Q: The target is an HTH hxlR-type domain-containing protein from Levilactobacillus, and the starting design is a 91-residue minibinder.

Target sequence: MEPTIRGLEATRAIVTQPLQWQVLLLLAEAPQSPGMLSRQIPIWQHWRCWLGLLQLQRHQLVMFHMKQWCWSLTAAGETLRPILNAIQTCNATQKGGNSNDT

Starting design: SDEDVIANYIGFAEYIAEQVINFLKSKIKEEGLSEKDVAELTEELVLNPMLEHAGSLAKFLGLSPEVVEELAEIARFTAKYVRDTAYKAIN

This is the structural model for those sequences.
């Protein structure tokens, strides 16, 4: 069976920028305050980071918690965890001891 | 909508494929991976994660079996593409 997807336009993709993927990877490890995110992202990228977070929140992948003053993945964002784990494996020299191994 | 789910999945597929292809090319250069090694790594880093993601989406969004099959076909196509691209780097 051929997929019917060849004609679909990429303009509907939610996560399109490398910085958005970097933010998702950080939030997959733990909820992050705005201050914690700022320390991990170069200053000249901060406004792109905040815009990216708002886009991810608009699409319900991340959420800001006013009482705890942090960003975290939503239930919908957690569906991406298998993909995020695979990307972390590619980016790291070796997985740390914190994750379950295959 | 179903079309939006599929479009997002393709975007995820494109991103993971790029990352894994670059990783495999680097490993082939540094360690000299066999075709068997490439096939196993592609299964672990592309196929299995994408199928797990599709399964999670199906449960979370209540996707029809037809949509789930389309996502699975995308996952298998993506894994084949990554594997075959990395094979060229070996040969």
């Amino acid at each position: 069976m051929e997929p019917t997807i060849r004609g679909l336009e990429a303009t509907r993709a939610i996560v399109t920028q490398p910085l958005q993927w970097q933010v998702l990877l950080l939030l997959a490890e733990a909820p992050q305050s705005p201050g914690m995110l700022s320390r991990q992202i170069p200053i000249w990228q901060h406004w792109r980071c905040w815009l990216g977070l708002l886009q991810l929140q608009r699409h319900q992948l991340v959420m800001f918690h006013m009482k705890q003053w942090c960003w975290s993945l939503t239930a919908a964002g957690e569906t991406l965890r298998p993909i995020l784990n695979a990307i972390q494996t590619c980016n790291a020299t070796q997985k740390g001891g914190n994750s379950n191994d295959t | 909508s179903d079309e939006d789910v599929i479009a997002n999945y393709i975007g995820f597929a494109e991103y993971i494929a790029e990352q894994v292809i670059n990783f495999l090319k680097s490993k082939i250069k540094e360690e000299g991976l066999s075709e068997k090694d490439v096939a196993e790594l592609t299964e672990e880093l592309v196929l299995n994660p994408m199928l797990e993601h599709a399964g999670s989406l199906a449960k979370f969004l209540g996707l029809s079996p037809e949509v789930v099959e389309e996502l699975a076909e995308i996952a298998r196509f993506t894994a084949k593409y990554v594997r075959d691209t990395a094979y060229k780097a070996i040969n």

How does this design sit on the target?

A: The structures and binding effects described here all come from computation, and none has been measured. Two binder helices supply most of the interface. On the first, N8 meets target I14, while F12, Y15, I16 and F23 cover a largely hydrophobic surface made of target V15, W21, L80, I83, I87 and C90. On the second, L45, P49, E52, H53, S56 and F60 follow the target's helical stretch from A75 to T89. Binder I6 touches target L8, and binder I10 and I74 touch target I5. This design is the initial baseline, and any variant that scores above the baseline takes its place.

Q: What does Y15L do in the binder's first helix?

A: It is expected to hurt, so the baseline stays. The tyrosine lies against target W21 and I87, whereas with leucine the binder has no reliable placement. A smaller, nonaromatic side chain may cover that patch less well, though the new contacts are too uncertain to tell.

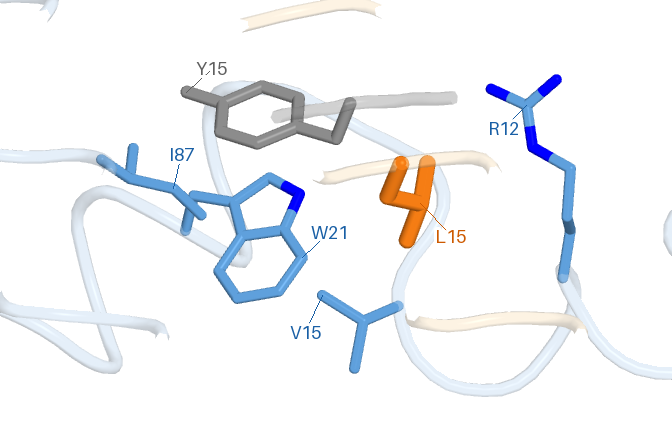
Y15L is shown with target R12, V15, W21 and I87, with the old side chain in gray, the new one in orange and target residues in blue. Here and below, any dashes link polar atoms that lie close in one sampled model; the text counts only contacts that most of the models share.

Q: And P49V, in the second helix?

A: This variant scores far below the baseline. The proline rests against target P82 and A86, and valine leaves the binding arrangement uncertain. Proline often bends a helix, so its effect on the backbone may matter here along with its compact ring.

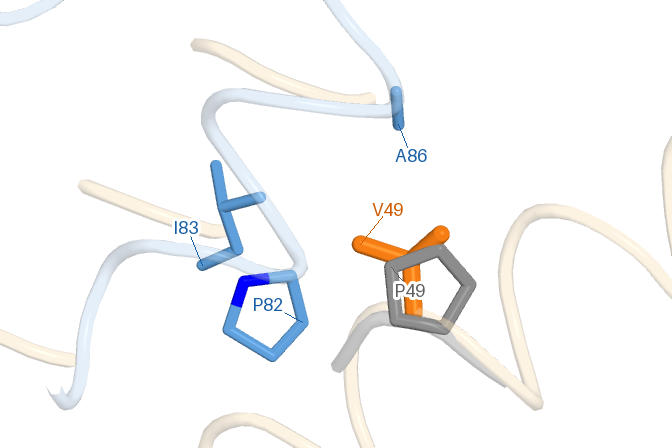
P49V is laid onto the baseline's pose beside target P82, I83 and A86.

Q: How does S56R fare, farther along that helix?

A: It is expected to be a stronger binder and becomes the baseline. Serine touches only target T79, while arginine also reaches target P82. The binder shifts, separating its I6 from target L8 and its I74 from target I5. The added packing from arginine's long side chain plausibly outweighs those losses.

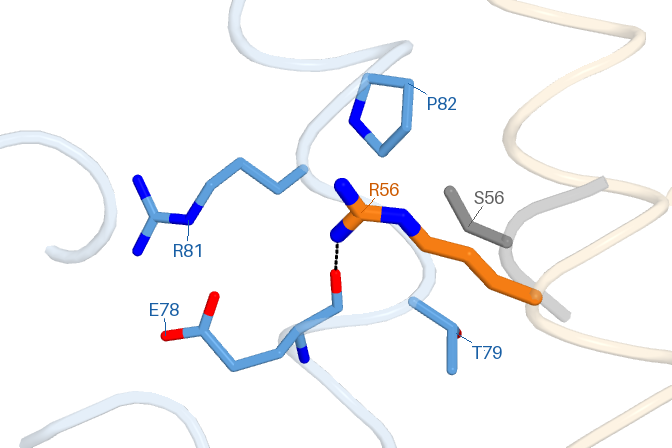
S56R appears with target E78, T79, R81 and P82.

Q: What about E30N, in the first helix?

A: It scores about level with the baseline and is not kept. Neither glutamate nor asparagine holds a lasting contact with the target, which probably explains why removing the charge matters so little.

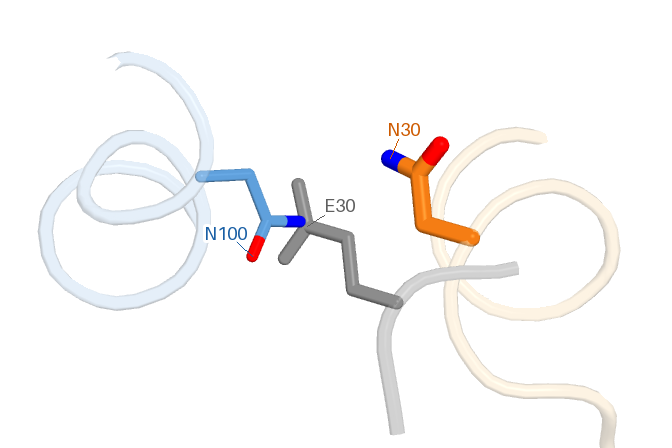
E30N is drawn with target N100.

Q: What happens with L45V, in the second helix?

A: The variant is expected to be a far weaker binder. Leucine lies against target A86 and T89, but with valine no dependable pose emerges. Valine is shorter and branches next to the backbone, so it may both fall short of that surface and suit the helix less well.

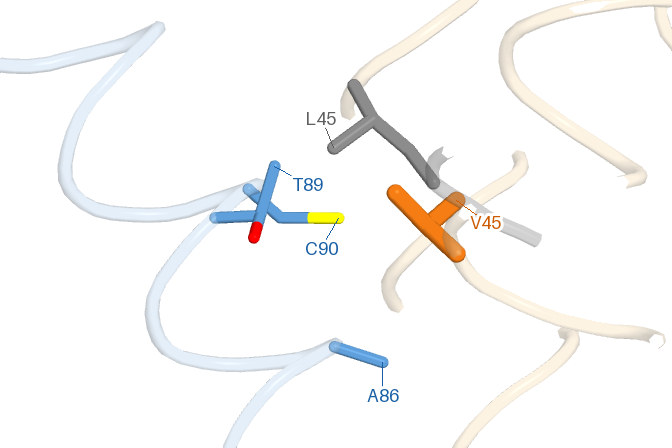
L45V is shown beside target A86, T89 and C90.

Q: And F60W, on the same helix?

A: That replacement is expected to hurt. Phenylalanine covers target A75, A76 and T79, while tryptophan keeps only the two alanines. The pose shifts, and binder N8 gains a hydrogen bond to the backbone of target I14, but this apparently does not make up for the larger ring's fit.

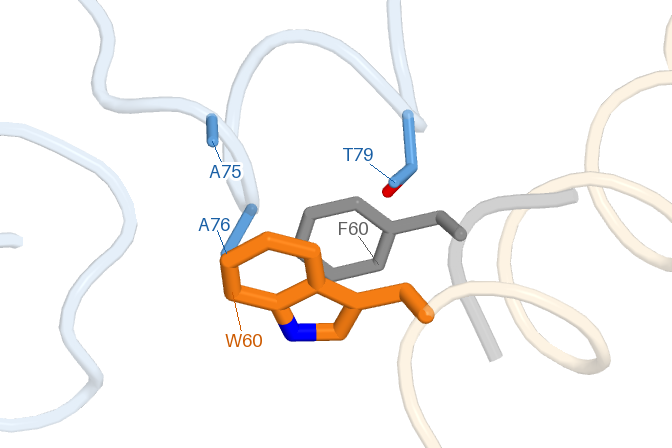
F60W appears with target A75, A76 and T79.

Q: What does I16L do in the first helix?

A: It scores above the baseline and is carried forward with S56R. Both side chains contact target I83, but the binder repositions: its D4 forms a salt bridge with target R12, and its N8 forms a hydrogen bond to the backbone of target I14. Moving the side chain's branch outward may let the helix settle more favorably.

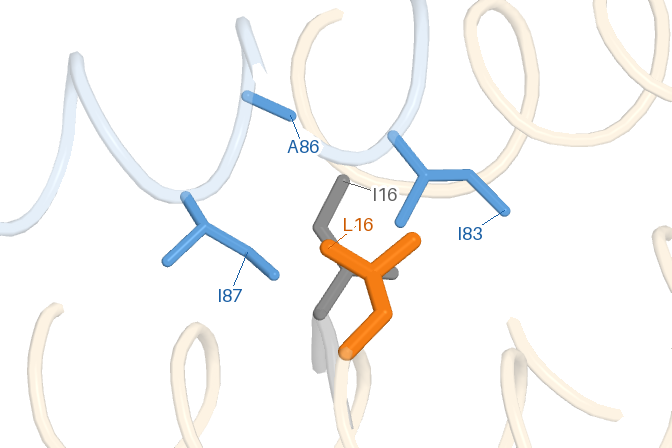
I16L is drawn among target I83, A86 and I87.

Q: How does E30N fare on this baseline?

A: Again it makes no appreciable difference and is left out. Binder position 30 has no steady partner on the target with either residue. The polar bonds just gained by binder D4 and N8 disappear, which suggests they are not the main source of the I16L improvement.

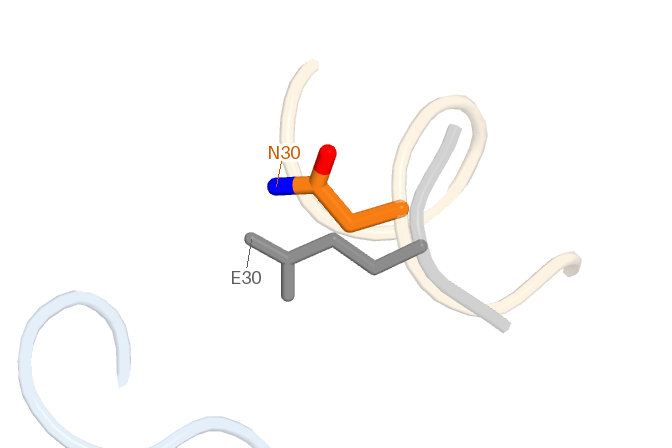
E30N is shown with no target residue close enough to draw.

Q: What about N8E, early in the first helix?

A: It scores about the same, so asparagine stays. Glutamate still leans on target I14 but loses the hydrogen bond to its backbone. Binder L45 also loses target A86, and binder H53 loses its hydrogen bond to the backbone of target T79. These particular contacts appear dispensable.

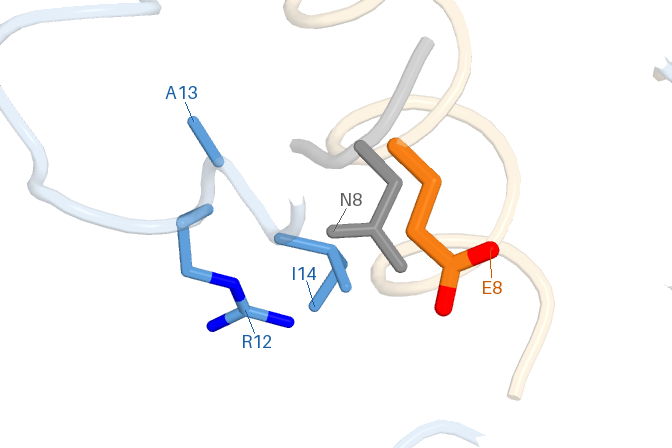
N8E appears beside target R12, A13 and I14.

Q: And D4E, near the start of that helix?

A: Predicted binding is essentially unchanged, and the baseline stands. Aspartate touches target R12 and forms a salt bridge with it. The longer glutamate has the same charge but keeps no steady contact, so that charge pair probably contributes little.

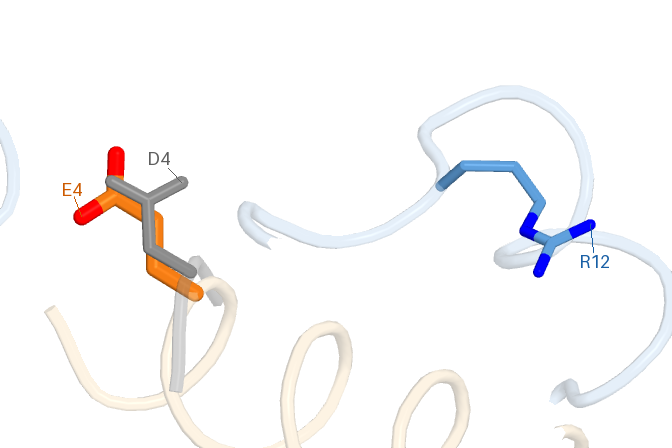
D4E is drawn with target R12.

Q: Back on the second helix, what does F60A do?

A: It scores below the baseline. Where phenylalanine spans target A75, A76 and T79, alanine only grazes T79. The binder shifts, and its N8 loses the hydrogen bond to target I14. Taken with F60W, this suggests that a phenyl ring is about the size this surface accommodates.

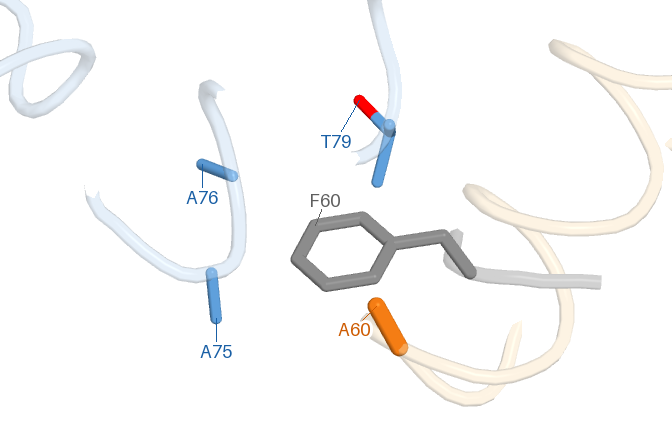
F60A is shown beside target A75, A76 and T79.

Q: How does F23N fare in the first helix?

A: It comes out about even and is not adopted. In this baseline, phenylalanine rests on target C90 and T93. Asparagine still touches C90 and forms hydrogen bonds to its backbone and to T93. Elsewhere, binder N8 and H53 lose their hydrogen bonds to the target backbone, and binder L45 loses target A86. The new polar contacts may offset what is lost.

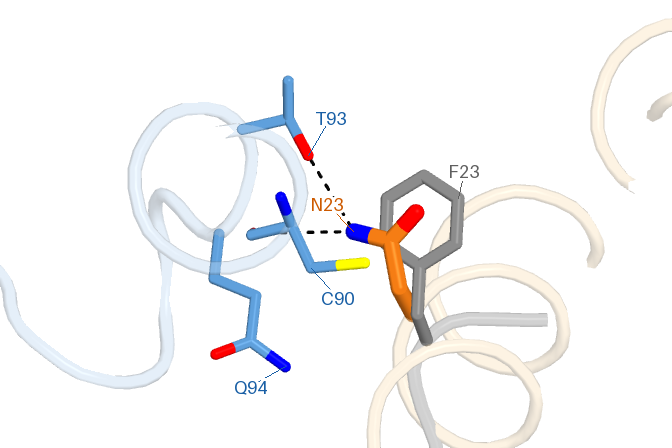
F23N appears with target C90, T93 and Q94.

Q: What about A7L, in the same helix?

A: It is expected neither to help nor to hurt, so alanine stays. Alanine just brushes target R12 and A13, while leucine reaches target L8, and binder N8 loses its hydrogen bond. Extra hydrophobic contact here seems to bring no net benefit.

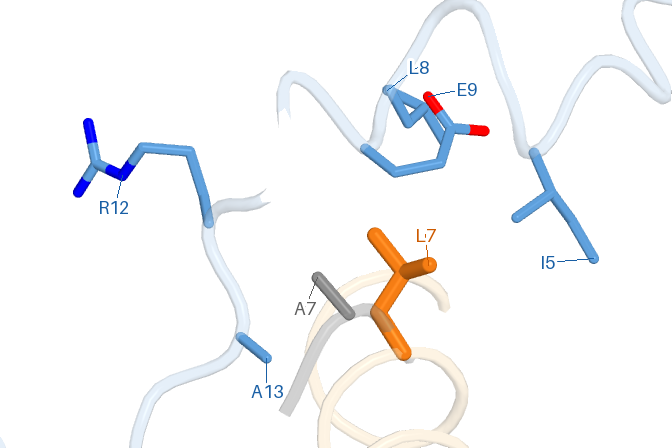
A7L is drawn with target I5, L8, E9, R12 and A13.

Q: And L57K, in the second helix?

A: It is expected to hurt greatly. Leucine makes only glancing contact with target T79, yet with lysine the binder cannot be placed with confidence. So slight a contact does not explain the drop. Leucine may support the binder's own hydrophobic packing, where a charge would be costly.

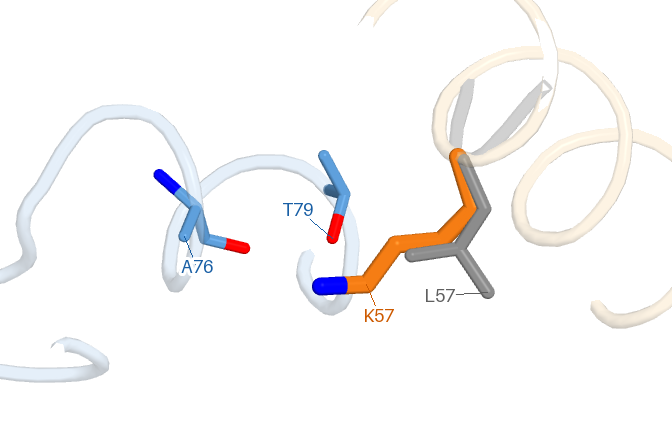
L57K is laid onto the baseline's pose near target A76 and T79.

Q: What does A7I do in the first helix?

A: It scores level with the baseline, which stays. Like leucine, isoleucine trades a faint touch on target R12 and A13 for packing against target L8. This time binder N8 keeps its hydrogen bond, so reaching L8 seems to be worth little in itself.

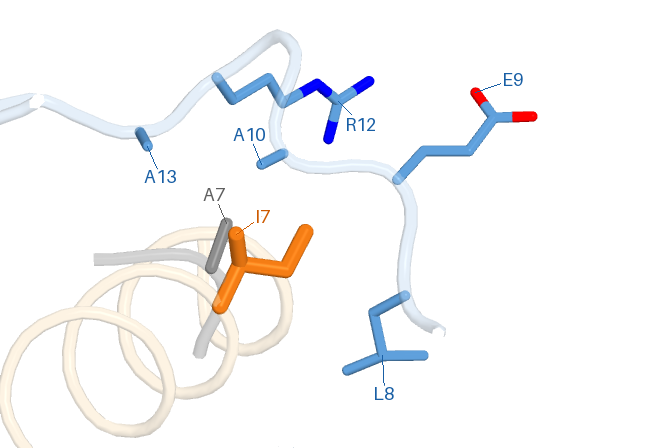
A7I is shown with target L8, E9, A10, R12 and A13.

Q: How does Y15M fare, farther along that helix?

A: This variant is expected to be a weaker binder. Methionine keeps target W21 and picks up target T16, but gives up the tyrosine's contact with target I87. Binder D4 loses its salt bridge and binder N8 its hydrogen bond. A flexible chain may not span the patch as a broad ring does.

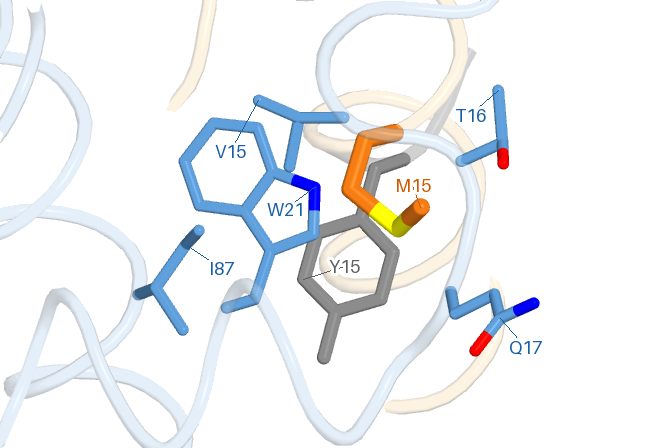
Y15M appears among target V15, T16, Q17, W21 and I87.

Q: And Y15I?

A: It also scores below the baseline. Isoleucine likewise contacts target T16 and W21 but not I87. The pose shifts, binder D4 loses its salt bridge, and binder N8 comes away from target I14 altogether. With leucine, methionine and isoleucine all falling short, hydrophobicity alone appears insufficient here.

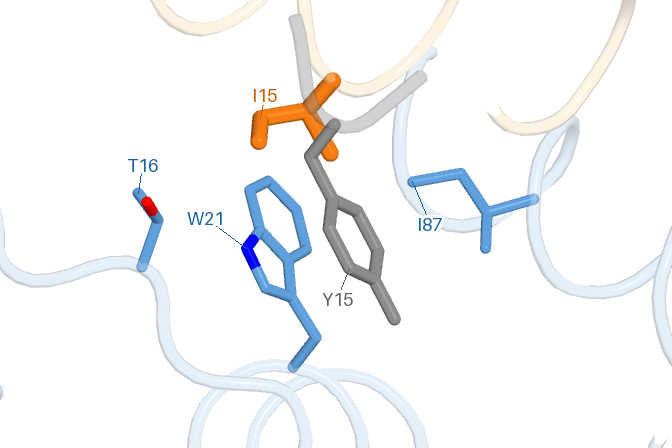
Y15I is drawn beside target T16, W21 and I87.

Q: What about F23T, in the same helix?

A: Its predicted binding is about the same, so phenylalanine remains. Threonine keeps contact with target C90 and T93 and adds a hydrogen bond to target Q94. As with F23N, binder N8 and H53 lose their hydrogen bonds, and binder L45 loses target A86. This partly polar site seems to accept either a ring or a small hydrogen-bonding group.

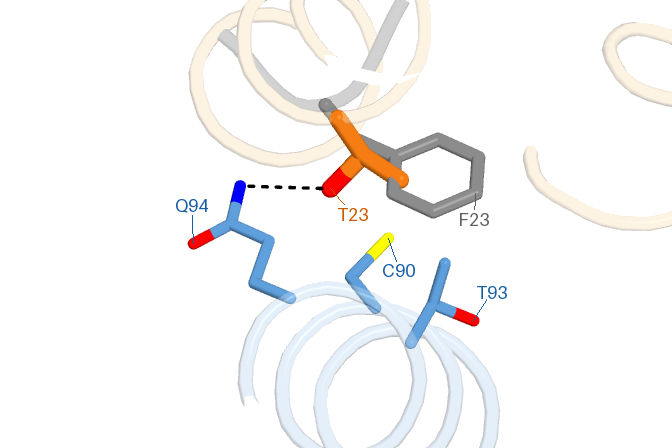
F23T is shown with target C90, T93 and Q94.

Q: What does F12V do, also in the first helix?

A: It is expected to help and joins the baseline. Phenylalanine contacts target V15, W21 and L80, while valine keeps W21 and L80 and exchanges V15 for target I83. Binder D4 loses its salt bridge to target R12. The smaller side chain may fit more comfortably into this hydrophobic cluster.

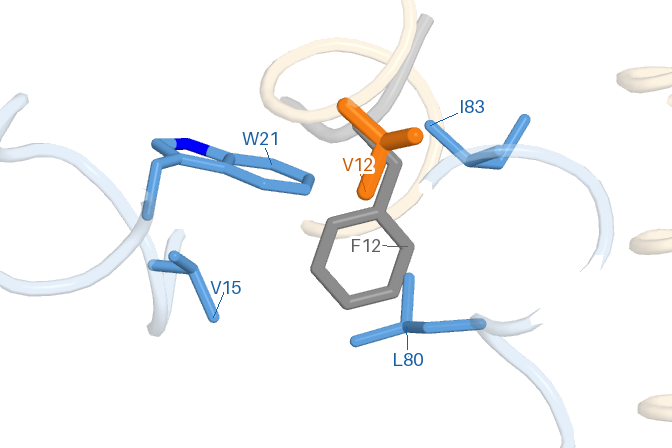
F12V appears among target V15, W21, L80 and I83.

Q: Which design is best overall?

A: The one carrying F12V+I16L+S56R, which is expected to be a far stronger binder than the start and has a confidently predicted interface.

Final design: SDEDVIANYIGVAEYLAEQVINFLKSKIKEEGLSEKDVAELTEELVLNPMLEHAGRLAKFLGLSPEVVEELAEIARFTAKYVRDTAYKAIN

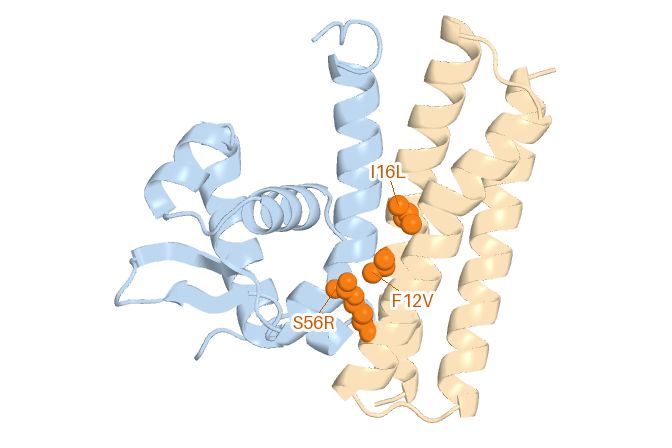
The whole final complex is shown with the target in pale blue, the binder in pale orange and the side chains of F12V+I16L+S56R as orange spheres.

Q: What does this target want from a binder?

A: The predictions favor well-fitted hydrophobic side chains on two helices. On the binder's first helix, that means a compact V12 against target W21, L80 and I83, an aromatic Y15 across target W21 and I87, and L16 on target I83. On the second, they favor L45 against target A86 and T89, P49 against target P82 and A86, and F60 over target A75, A76 and T79. The long binder R56 covers target T79 and P82 and, in the final design, forms a hydrogen bond to the backbone of target E78. Binder H53 lies centrally on target T79, L80 and I83, though no variant tests it.

The predictions most strongly disfavor valine at binder position 45 or 49 and lysine in place of binder L57. They also disfavor nonaromatic hydrophobic replacements for binder Y15, and either alanine or tryptophan for binder F60. Binder positions 4, 7, 8, 23 and 30 tolerate the replacements tried, and several polar bonds come and go with little effect, so the predictions favor attention to side-chain size and shape at the center of the interface over extra contacts at its edges.